Designing a minibinder for a Planctomycetota pyridoxamine 5'-phosphate oxidase family protein

Target sequence: MTKEEILEFVTKNPVFSLATSDGNQPHVRMIMIYRADENGIIFTTGRDKDVNKQLSANPAVELCFYNADEGCQVRIEGTVEMLDDLELKMRIVEQFTFLKPWVESEGYEILIPFCLKNGKAIVWTMETNLQPKQYIQL

Starting binder sequence: DFSLSDFSEDELEEFAEDNADEFLDFLLENRDDFFKALRDKKGLKKLRKIVRIVAKNADLRDPETKRLLDQFAFAIGFFSNPD

Modelled complex:
């Protein structure tokens, strides 16, 4: 798969598993991307969430996207950068409208978006199983 | 205004099982009202059960419909889990 095909895949399959670290202890949870394009993959956390504490201490991550119907898994490893951009937070809330009452109550400071830039992707399918891994630079 | 506290769990479960596609349409059409319930612990629990039943029984082949239901599931997890 090309870089463009991978970005299209994760956009169409926006729910992913995010792996983080707490020292030597791995943690994983499901997150939905806000946006994936040539400038990076953006998702949001909350200020008081465990994932935010973990990413602040260690920004190394792996994202795992899967589509069962296509039999395709994309894993993307890299480091995330915390974003502090009010207009971005406003656009996130416009897309994830469930955040509106929370932000109205707590202010936009409660939202902590992260961006993964320059991630390395691996694509797995049954057809490519056991083949040498080929990293694709995003 | 809609409030999930106006319905028992048994009423919501039975209706959603019998009318999953109709209830999915209702969820999506009124999502802002259902999203208000996410800040209430009882409402959050009821909505989680409804979303599970709808996801199991409704026709989710339309990608936009699936994406919107996925957003409900994400919202529920966001407010119910400290992680």
């Amino acid at each position: 798969m090309t870089k463009e095909e991978i970005l299209e895949f994760v956009t169409k399959n926006p729910v992913f598993s995010l792996a983080t670290s707490d020292g030597n202890q791995p943690h994983v949870r499901m997150i939905m991307i806000y946006r994936a394009d040539e400038n990076g993959i953006i998702f949001t956390t909350g200020r008081d969430k465990d994932v935010n504490k973990q990413l602040s201490a260690n920004p190394a991550v792996e994202l795992c996207f899967y589509n069962a119907d296509e039999g395709c898994q994309v894993r993307i490893e890299g480091t995330v950068e915390m974003l502090d951009d009010l207009e971005l937070k406003m656009r996130i809330v416009e897309q994830f409208t469930f955040l509106k009452p929370w932000v109205e109550s707590e202010g936009y400071e409660i939202l902590i978006p992260f961006c993964l830039k320059n991630g390395k992707a691996i694509v797995w399918t049954m057809e490519t199983n056991l083949q040498p891994k080929q990293y694709i630079q995003l | 205004d809609f409030s999930l506290s106006d319905f028992s769990e048994d009423e919501l479960e039975e209706f959603a099982e019998d009318n999953a596609d109709e209830f999915l349409d209702f969820l999506l059409e009124n999502r802002d009202d259902f999203f208000k319930a996410l800040r209430d612990k009882k409402g959050l629990k009821k909505l989680r059960k409804i979303v599970r039943i709808v996801a199991k029984n409704a026709d989710l082949r339309d990608p936009e419909t699936k994406r919107l239901l996925d957003q409900f599931a994400f919202a529920i997890g966001f407010f119910s889990n400290p992680d």

All structures and outcomes here are computed predictions, with no laboratory measurement behind them.

1. Problem: Are the binder replacements F35V and P82V, together, favourable or unfavourable for predicted binding? Solution: Strongly unfavourable. In the starting binder, our baseline, F35 in helix 2 rests against target T97 and F98, while P82 in the tail forms a backbone hydrogen bond with target D50. Valine may be too short to replace the ring, but this design has no reliable pose to check.

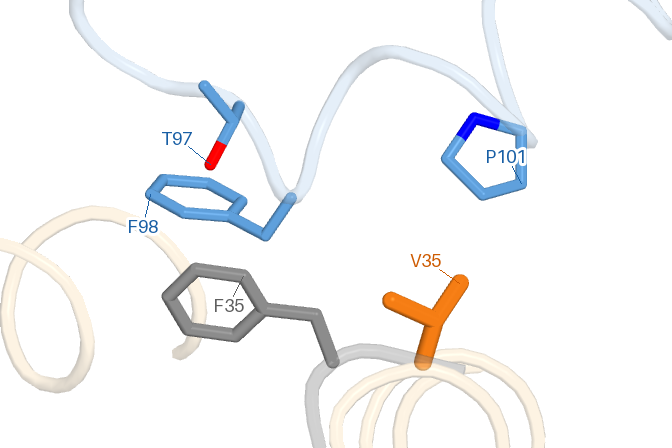
F35V near target T97, F98 and P101, with the old side chain gray, the new one orange and target residues blue. Only one of the repeated predictions is pictured each time, with dashes for its possible hydrogen bonds; only those that persist from model to model count as bonds in the text.

2. Problem: Would F78V with P82Q hurt the binder's modelled grip? Solution: Yes, it would weaken it, leaving the pose uncertain. Binder F78, in helix 4, nestles among target T45, K49, F98, L99 and W102. Valine probably underfills that space, though the replacement of proline could also matter.

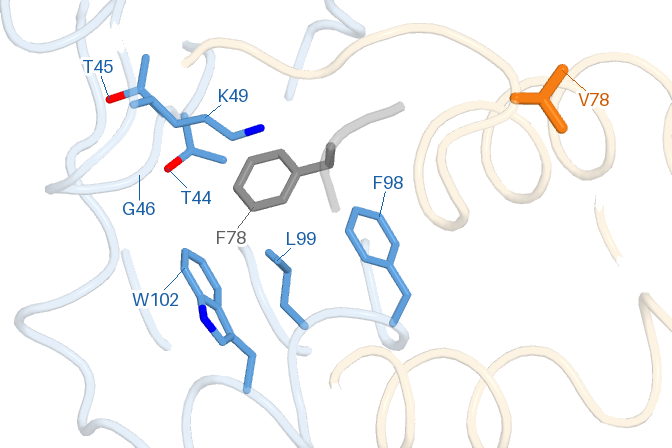
F78V, laid onto the earlier design's pose, near target T45, K49, F98, L99 and W102.

3. Problem: Assuming a design with F74M and F78G were built, would it be expected to beat the baseline? Solution: Probably not; it would fall far short. Binder F74 lies against target I31, M32 and F98, one helical turn from F78. No convincing pose emerges, plausibly because both rings are gone and glycine tends to destabilize helices.

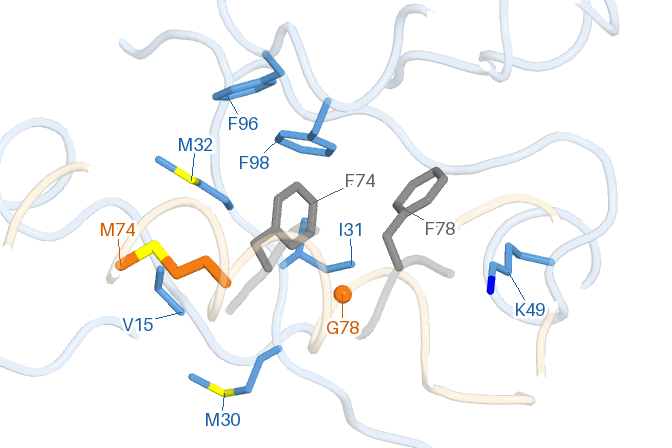
F78G and F74M near target I31, M32, K49 and F98.

4. Problem: How would you describe the impact of S8T on predicted binding? Solution: Negligible, most likely. Neither serine nor threonine in this binder loop makes lasting contact with the target, and the baseline keeps S8.

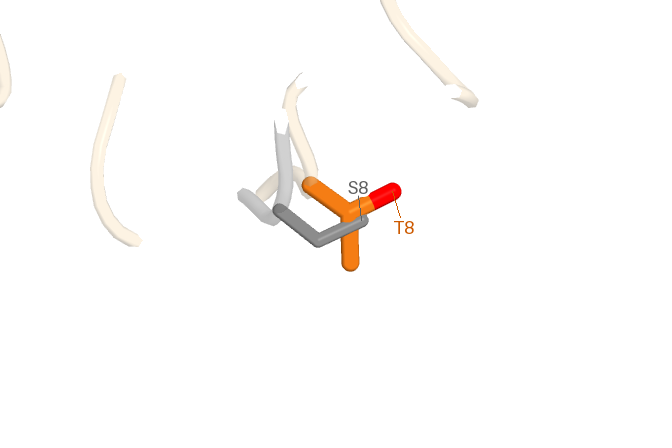
S8T, with no target residue close enough to be drawn.

5. Problem: Is modelled binding impaired by R39Y? Solution: Not at all; it is greatly enhanced. In binder helix 2, arginine only leans on target W102. Tyrosine lies against both P101 and W102 and hydrogen-bonds to the target backbone at F98 and W102. A flat ring tipped with a hydroxyl seems well suited to this hydrophobic patch with accessible backbone. Y39 joins the baseline.

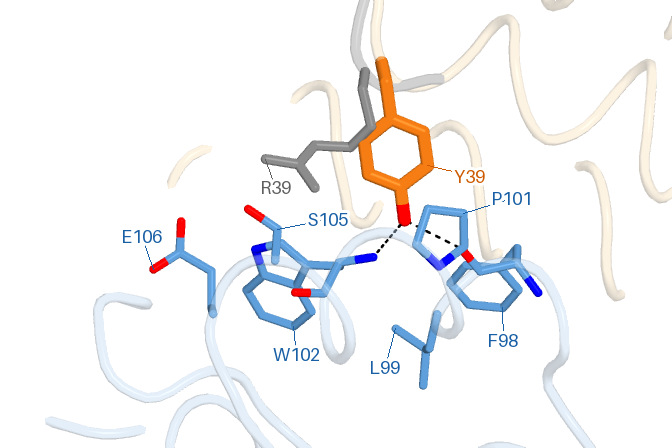
R39Y near target F98, P101 and W102.

6. Problem: Which label fits the predicted effect of Y39A with F74H: beneficial, detrimental or neutral? Solution: Highly detrimental, with no dependable pose. Alanine cannot supply the ring or hydroxyl of binder Y39, and histidine brings polarity where F74 meets hydrophobic target I31, M32 and F98. Either could be responsible.

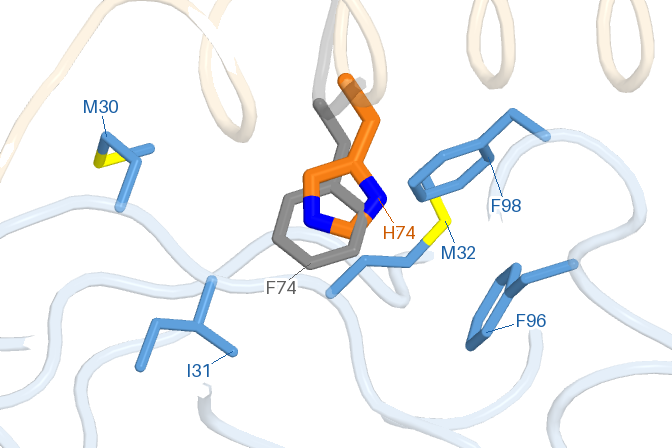
F74H near target I31, M32 and F98.

7. Problem: Is L38I with D83H favourable or unfavourable for computed binding? Solution: Unfavourable. Isoleucine in binder helix 2 touches target F98 just as leucine does. At the binder's C-terminus, D83 forms a salt bridge with target R29 and a hydrogen bond to the backbone of V51, despite lying near the like-charged D50. Histidine trades these for a hydrogen bond to D50, perhaps a poor exchange, though L38I may contribute.

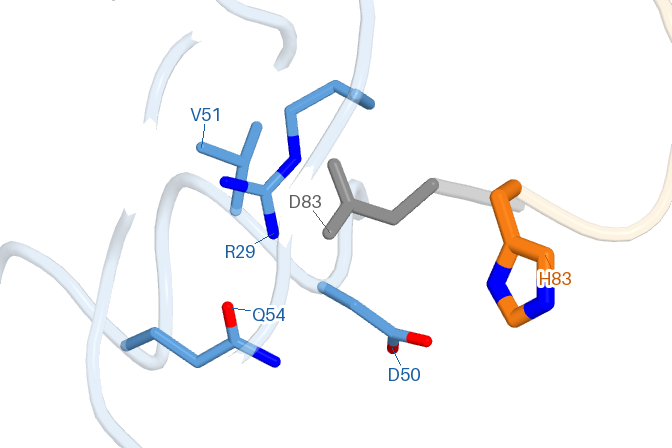
D83H near target R29, D50 and V51.

8. Problem: Would F74M with F78L hurt the predicted grip? Solution: Yes, severely, and the pose becomes unreliable. Both binder positions stay hydrophobic, so that property alone appears insufficient. The target surface from I31 and M32 across to W102 may need the breadth of at least one of these rings.

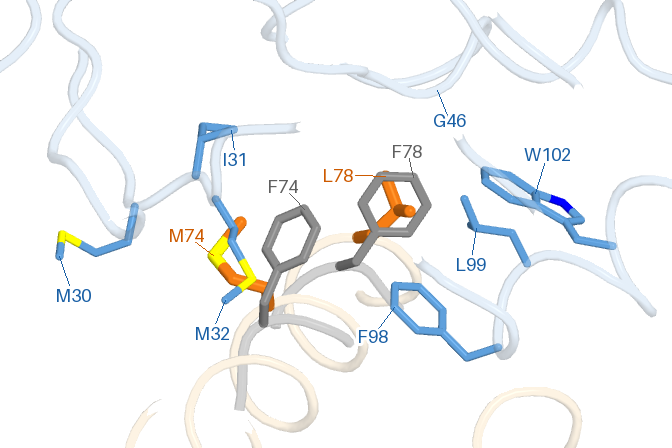
F78L and F74M near target I31, M32, F98, L99 and W102.

9. Problem: If built, would a design with F35Y and L38Y be expected to outperform the baseline? Solution: Probably not; it would trail by a wide margin. Binder F35 and L38 both press on target F98. An added hydroxyl and a bulkier side chain might crowd it, but the pose is too uncertain to tell.

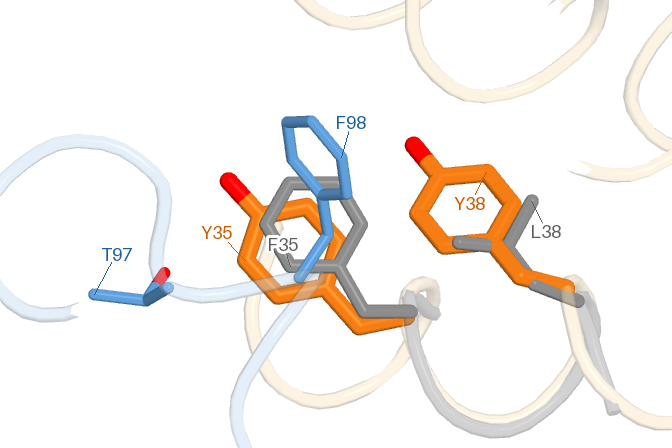
F35Y and L38Y near target T97 and F98.

10. Problem: What impact do F35M and A75I have on modelled binding? Solution: Very negative, most likely, and no clear pose is found. Binder F35 and A75 meet target F98 from helices 2 and 4. Losing a ring on one side or adding bulk on the other could spoil the fit.

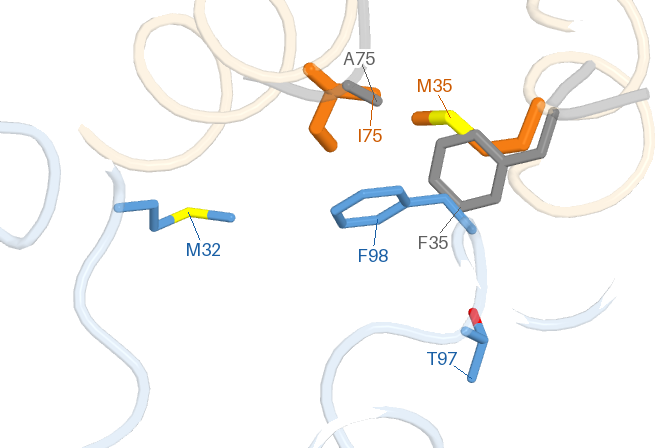
F35M and A75I near target M32, T97 and F98.

11. Problem: Is predicted binding impaired by Y39V with D83E? Solution: Yes, heavily. Valine still touches target P101 and W102 but lacks tyrosine's hydrogen bonds, while glutamate preserves the salt bridge to target R29. Elsewhere, binder D32, L38 and D70 lose hold of target T97, F98 and V15, respectively. Given design 5, removing tyrosine is the likelier cause, though this pair cannot prove it.

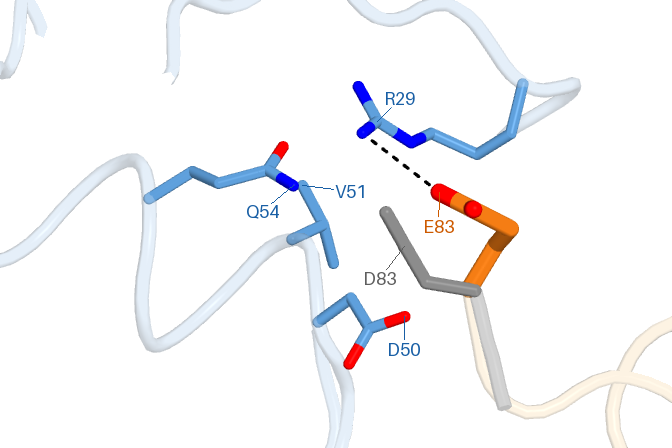
D83E near target R29, D50 and V51.

12. Problem: Would you label A75Q with N81A beneficial, detrimental or neutral for computed binding? Solution: Sharply detrimental, without a trustworthy pose. Glutamine puts a longer, polar side chain where binder A75 meets target F98, which may cause crowding. Binder N81, in the tail, hydrogen-bonds to target K49 through backbone, so the effect of shortening it is harder to judge.

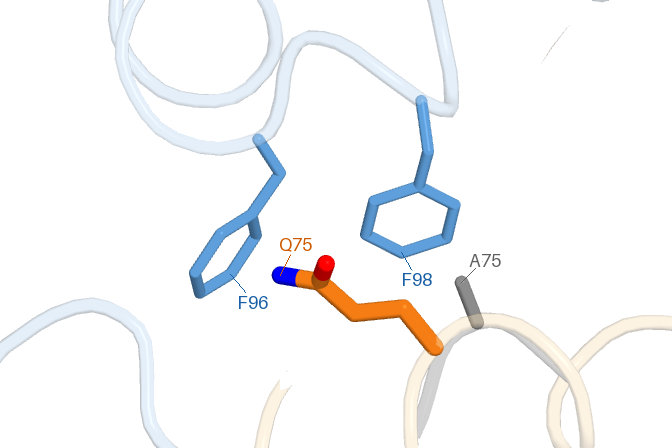
A75Q near target F96 and F98.

13. Problem: Are D70N and F79M, both in binder helix 4, favourable or unfavourable for predicted binding? Solution: Unfavourable. Asparagine gives up D70's contact with target V15, while methionine retains F79's contacts with target F98 and W102. Binder F74 gains target F96, but binder Q71 loses F98. Methionine may fit the target's rings less closely, although these mixed shifts identify no single cause.

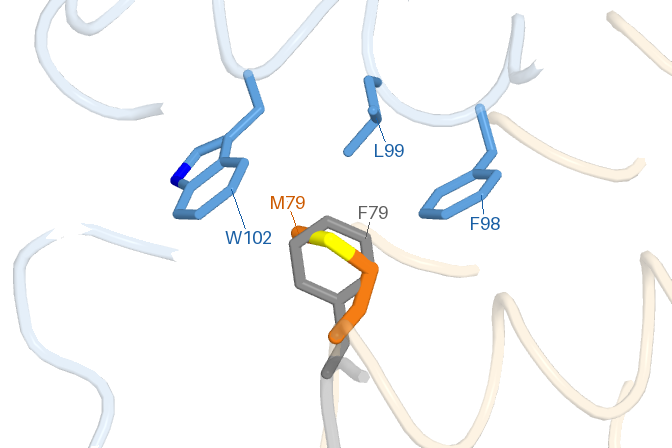
F79M near target F98, L99 and W102.

14. Problem: Would D32F with Q71E hurt the expected grip on the target? Solution: Yes, it would weaken it greatly, and no firm pose remains. Binder D32, in helix 2, hydrogen-bonds to target T97, which phenylalanine's side chain cannot do. Binder Q71, in helix 4, hydrogen-bonds to the backbone of target Q95 and touches F96 and F98. A negative charge beside those rings is probably costly.

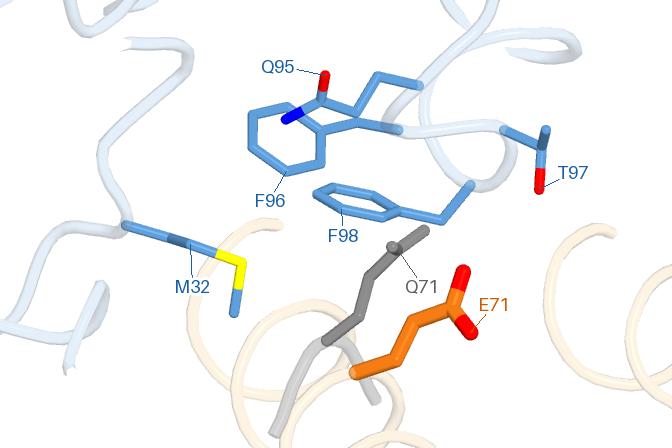
Q71E near target Q95, F96 and F98.

15. Problem: Assuming a design with R31K and Q71M were built, would it beat the baseline in predicted binding? Solution: Most likely, yes. In binder helix 2, R31 has no lasting target contact, and lysine just grazes target T97. Methionine gives up the hydrogen bond to target Q95 but keeps F96 and F98 and adds M32, while binder F78 loses touch with F98. A flexible nonpolar side chain plausibly suits this hydrophobic spot, though neither replacement is tested alone. Both enter the baseline.

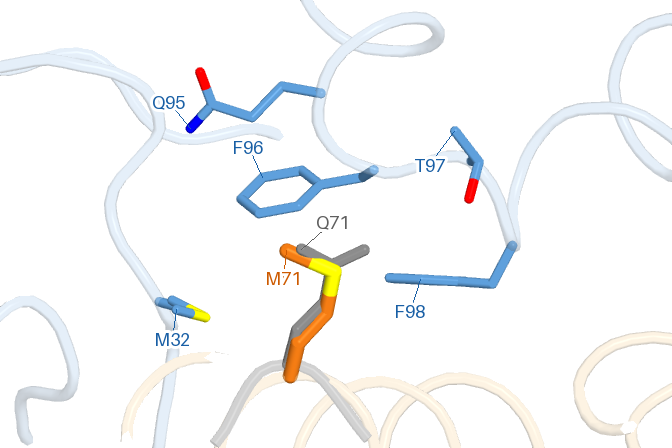
Q71M near target M32, Q95, F96 and F98.

16. Problem: How would you describe the modelled impact of D32L with F78M? Solution: Strongly negative, most likely, with the pose in doubt. Leucine cannot reproduce binder D32's hydrogen bond to target T97, and methionine lacks the flat ring that F78 sets among target T45, K49, L99 and W102. Either loss could matter.

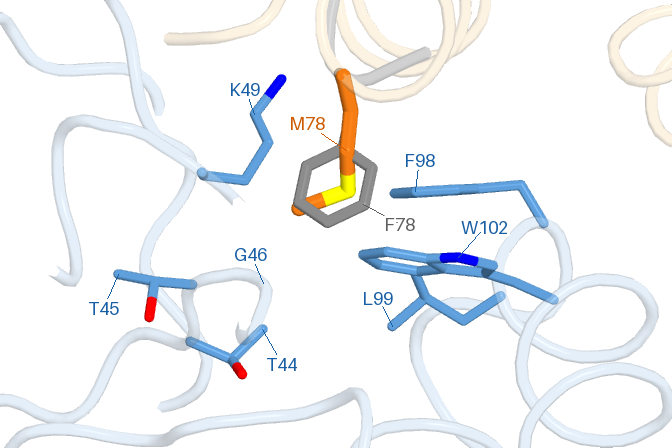
F78M near target T45, K49, L99 and W102.

17. Problem: Is computed binding impaired by R67Y with P82K? Solution: Not at all; it is enhanced. In binder helix 4, tyrosine keeps arginine's contacts with target P14 and M32 and adds a hydrogen bond to Q95. Lysine preserves the backbone bond to target D50 but sits near the like-charged K53, and binder D83 loses its packing on D50 and its bond to V51. Tyrosine therefore looks the likelier source of the gain, though it is not isolated. Both replacements are carried forward.

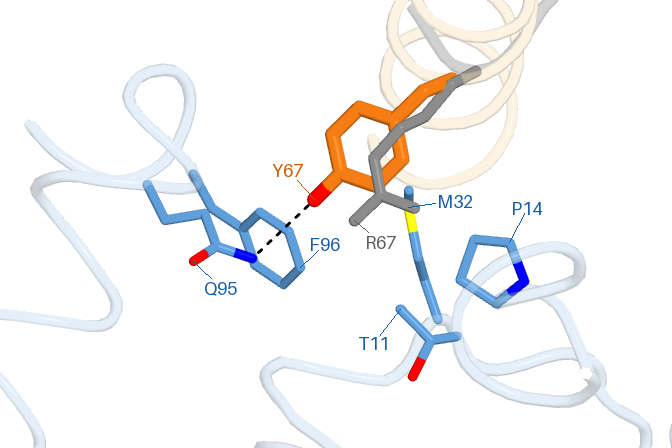
R67Y near target P14, M32 and Q95.

18. Problem: Is L47F with F79L predicted to be beneficial, detrimental or neutral? Solution: Very detrimental. Position 47, in binder helix 3, has no stable target contact with either residue. Leucine at 79 keeps target F98 but no longer reaches W102. Binder D70 and F78 gain target M32 and F98, respectively, while binder K31 loses a hydrogen bond to T97 and L38 leaves F98. The missing ring may unsettle the interface, or L47F may disturb the binder's fold.

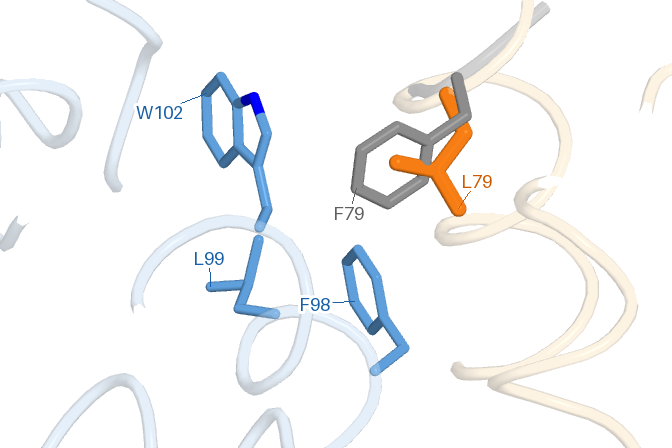
F79L near target F98, L99 and W102.

19. Problem: Is A75I alone favourable or unfavourable for modelled binding? Solution: Strongly unfavourable. Isoleucine, like alanine, touches target F98, and binder F74 gains target V15 and M30. However, binder K31 and D32 lose their hydrogen bonds to target T97, and L38 loses F98. The extra bulk seems to push helix 2 away from the target, which would also fit designs 10 and 12.

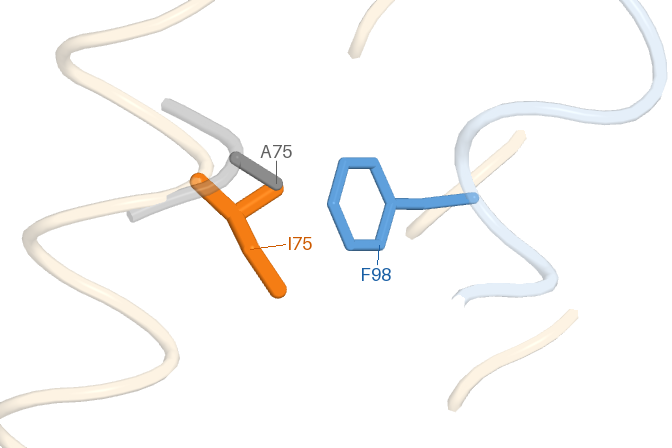
A75I beside target F98.

The best design is number 17, which carries R31K, R39Y, R67Y, Q71M and P82K. It has a confidently modelled interface and is predicted to bind far better than the starting binder.

Final binder sequence: DFSLSDFSEDELEEFAEDNADEFLDFLLENKDDFFKALYDKKGLKKLRKIVRIVAKNADLRDPETKYLLDMFAFAIGFFSNKD

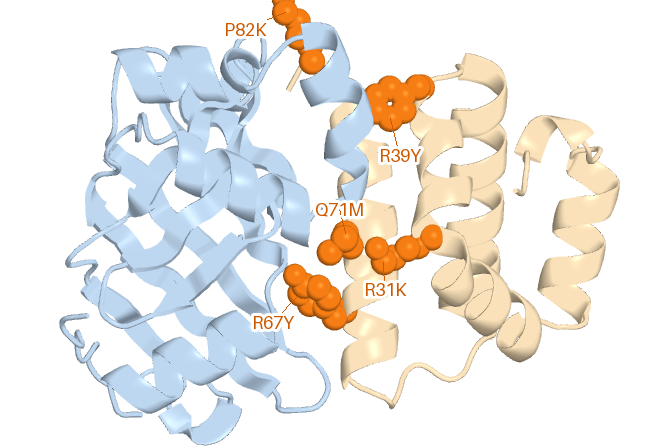
The whole final complex, with the target pale blue, the binder pale orange and side chains that differ from the start shown as orange spheres.

The predictions favour a close hydrophobic fit around target F98, supplied by binder F35, L38, M71, F74, A75 and F79, with F78 filling the neighbouring space by target L99 and W102. The clearest lessons come from single replacements: position 39 benefits from tyrosine, whose ring and hydroxyl engage target P101, W102 and nearby backbone, and position 75 does better with small alanine than with isoleucine.

Paired replacements give less certain support for nonpolar methionine at 71 and for tyrosine at 67, which reaches target Q95. At the edges, the favoured design has binder K31 and D32 hydrogen-bonding to target T97, its tail backbone holding K49 and D50, and acidic D83 pairing with R29.

The predictions argue against adding bulk at 75 or 38, placing charge at 71, and removing the hydrogen-bonding side chains at 32 and 39. They also favour keeping phenylalanine at 35, 74, 78 and 79: every design that replaces one fares worse, even with another hydrophobic residue, although each includes a second replacement.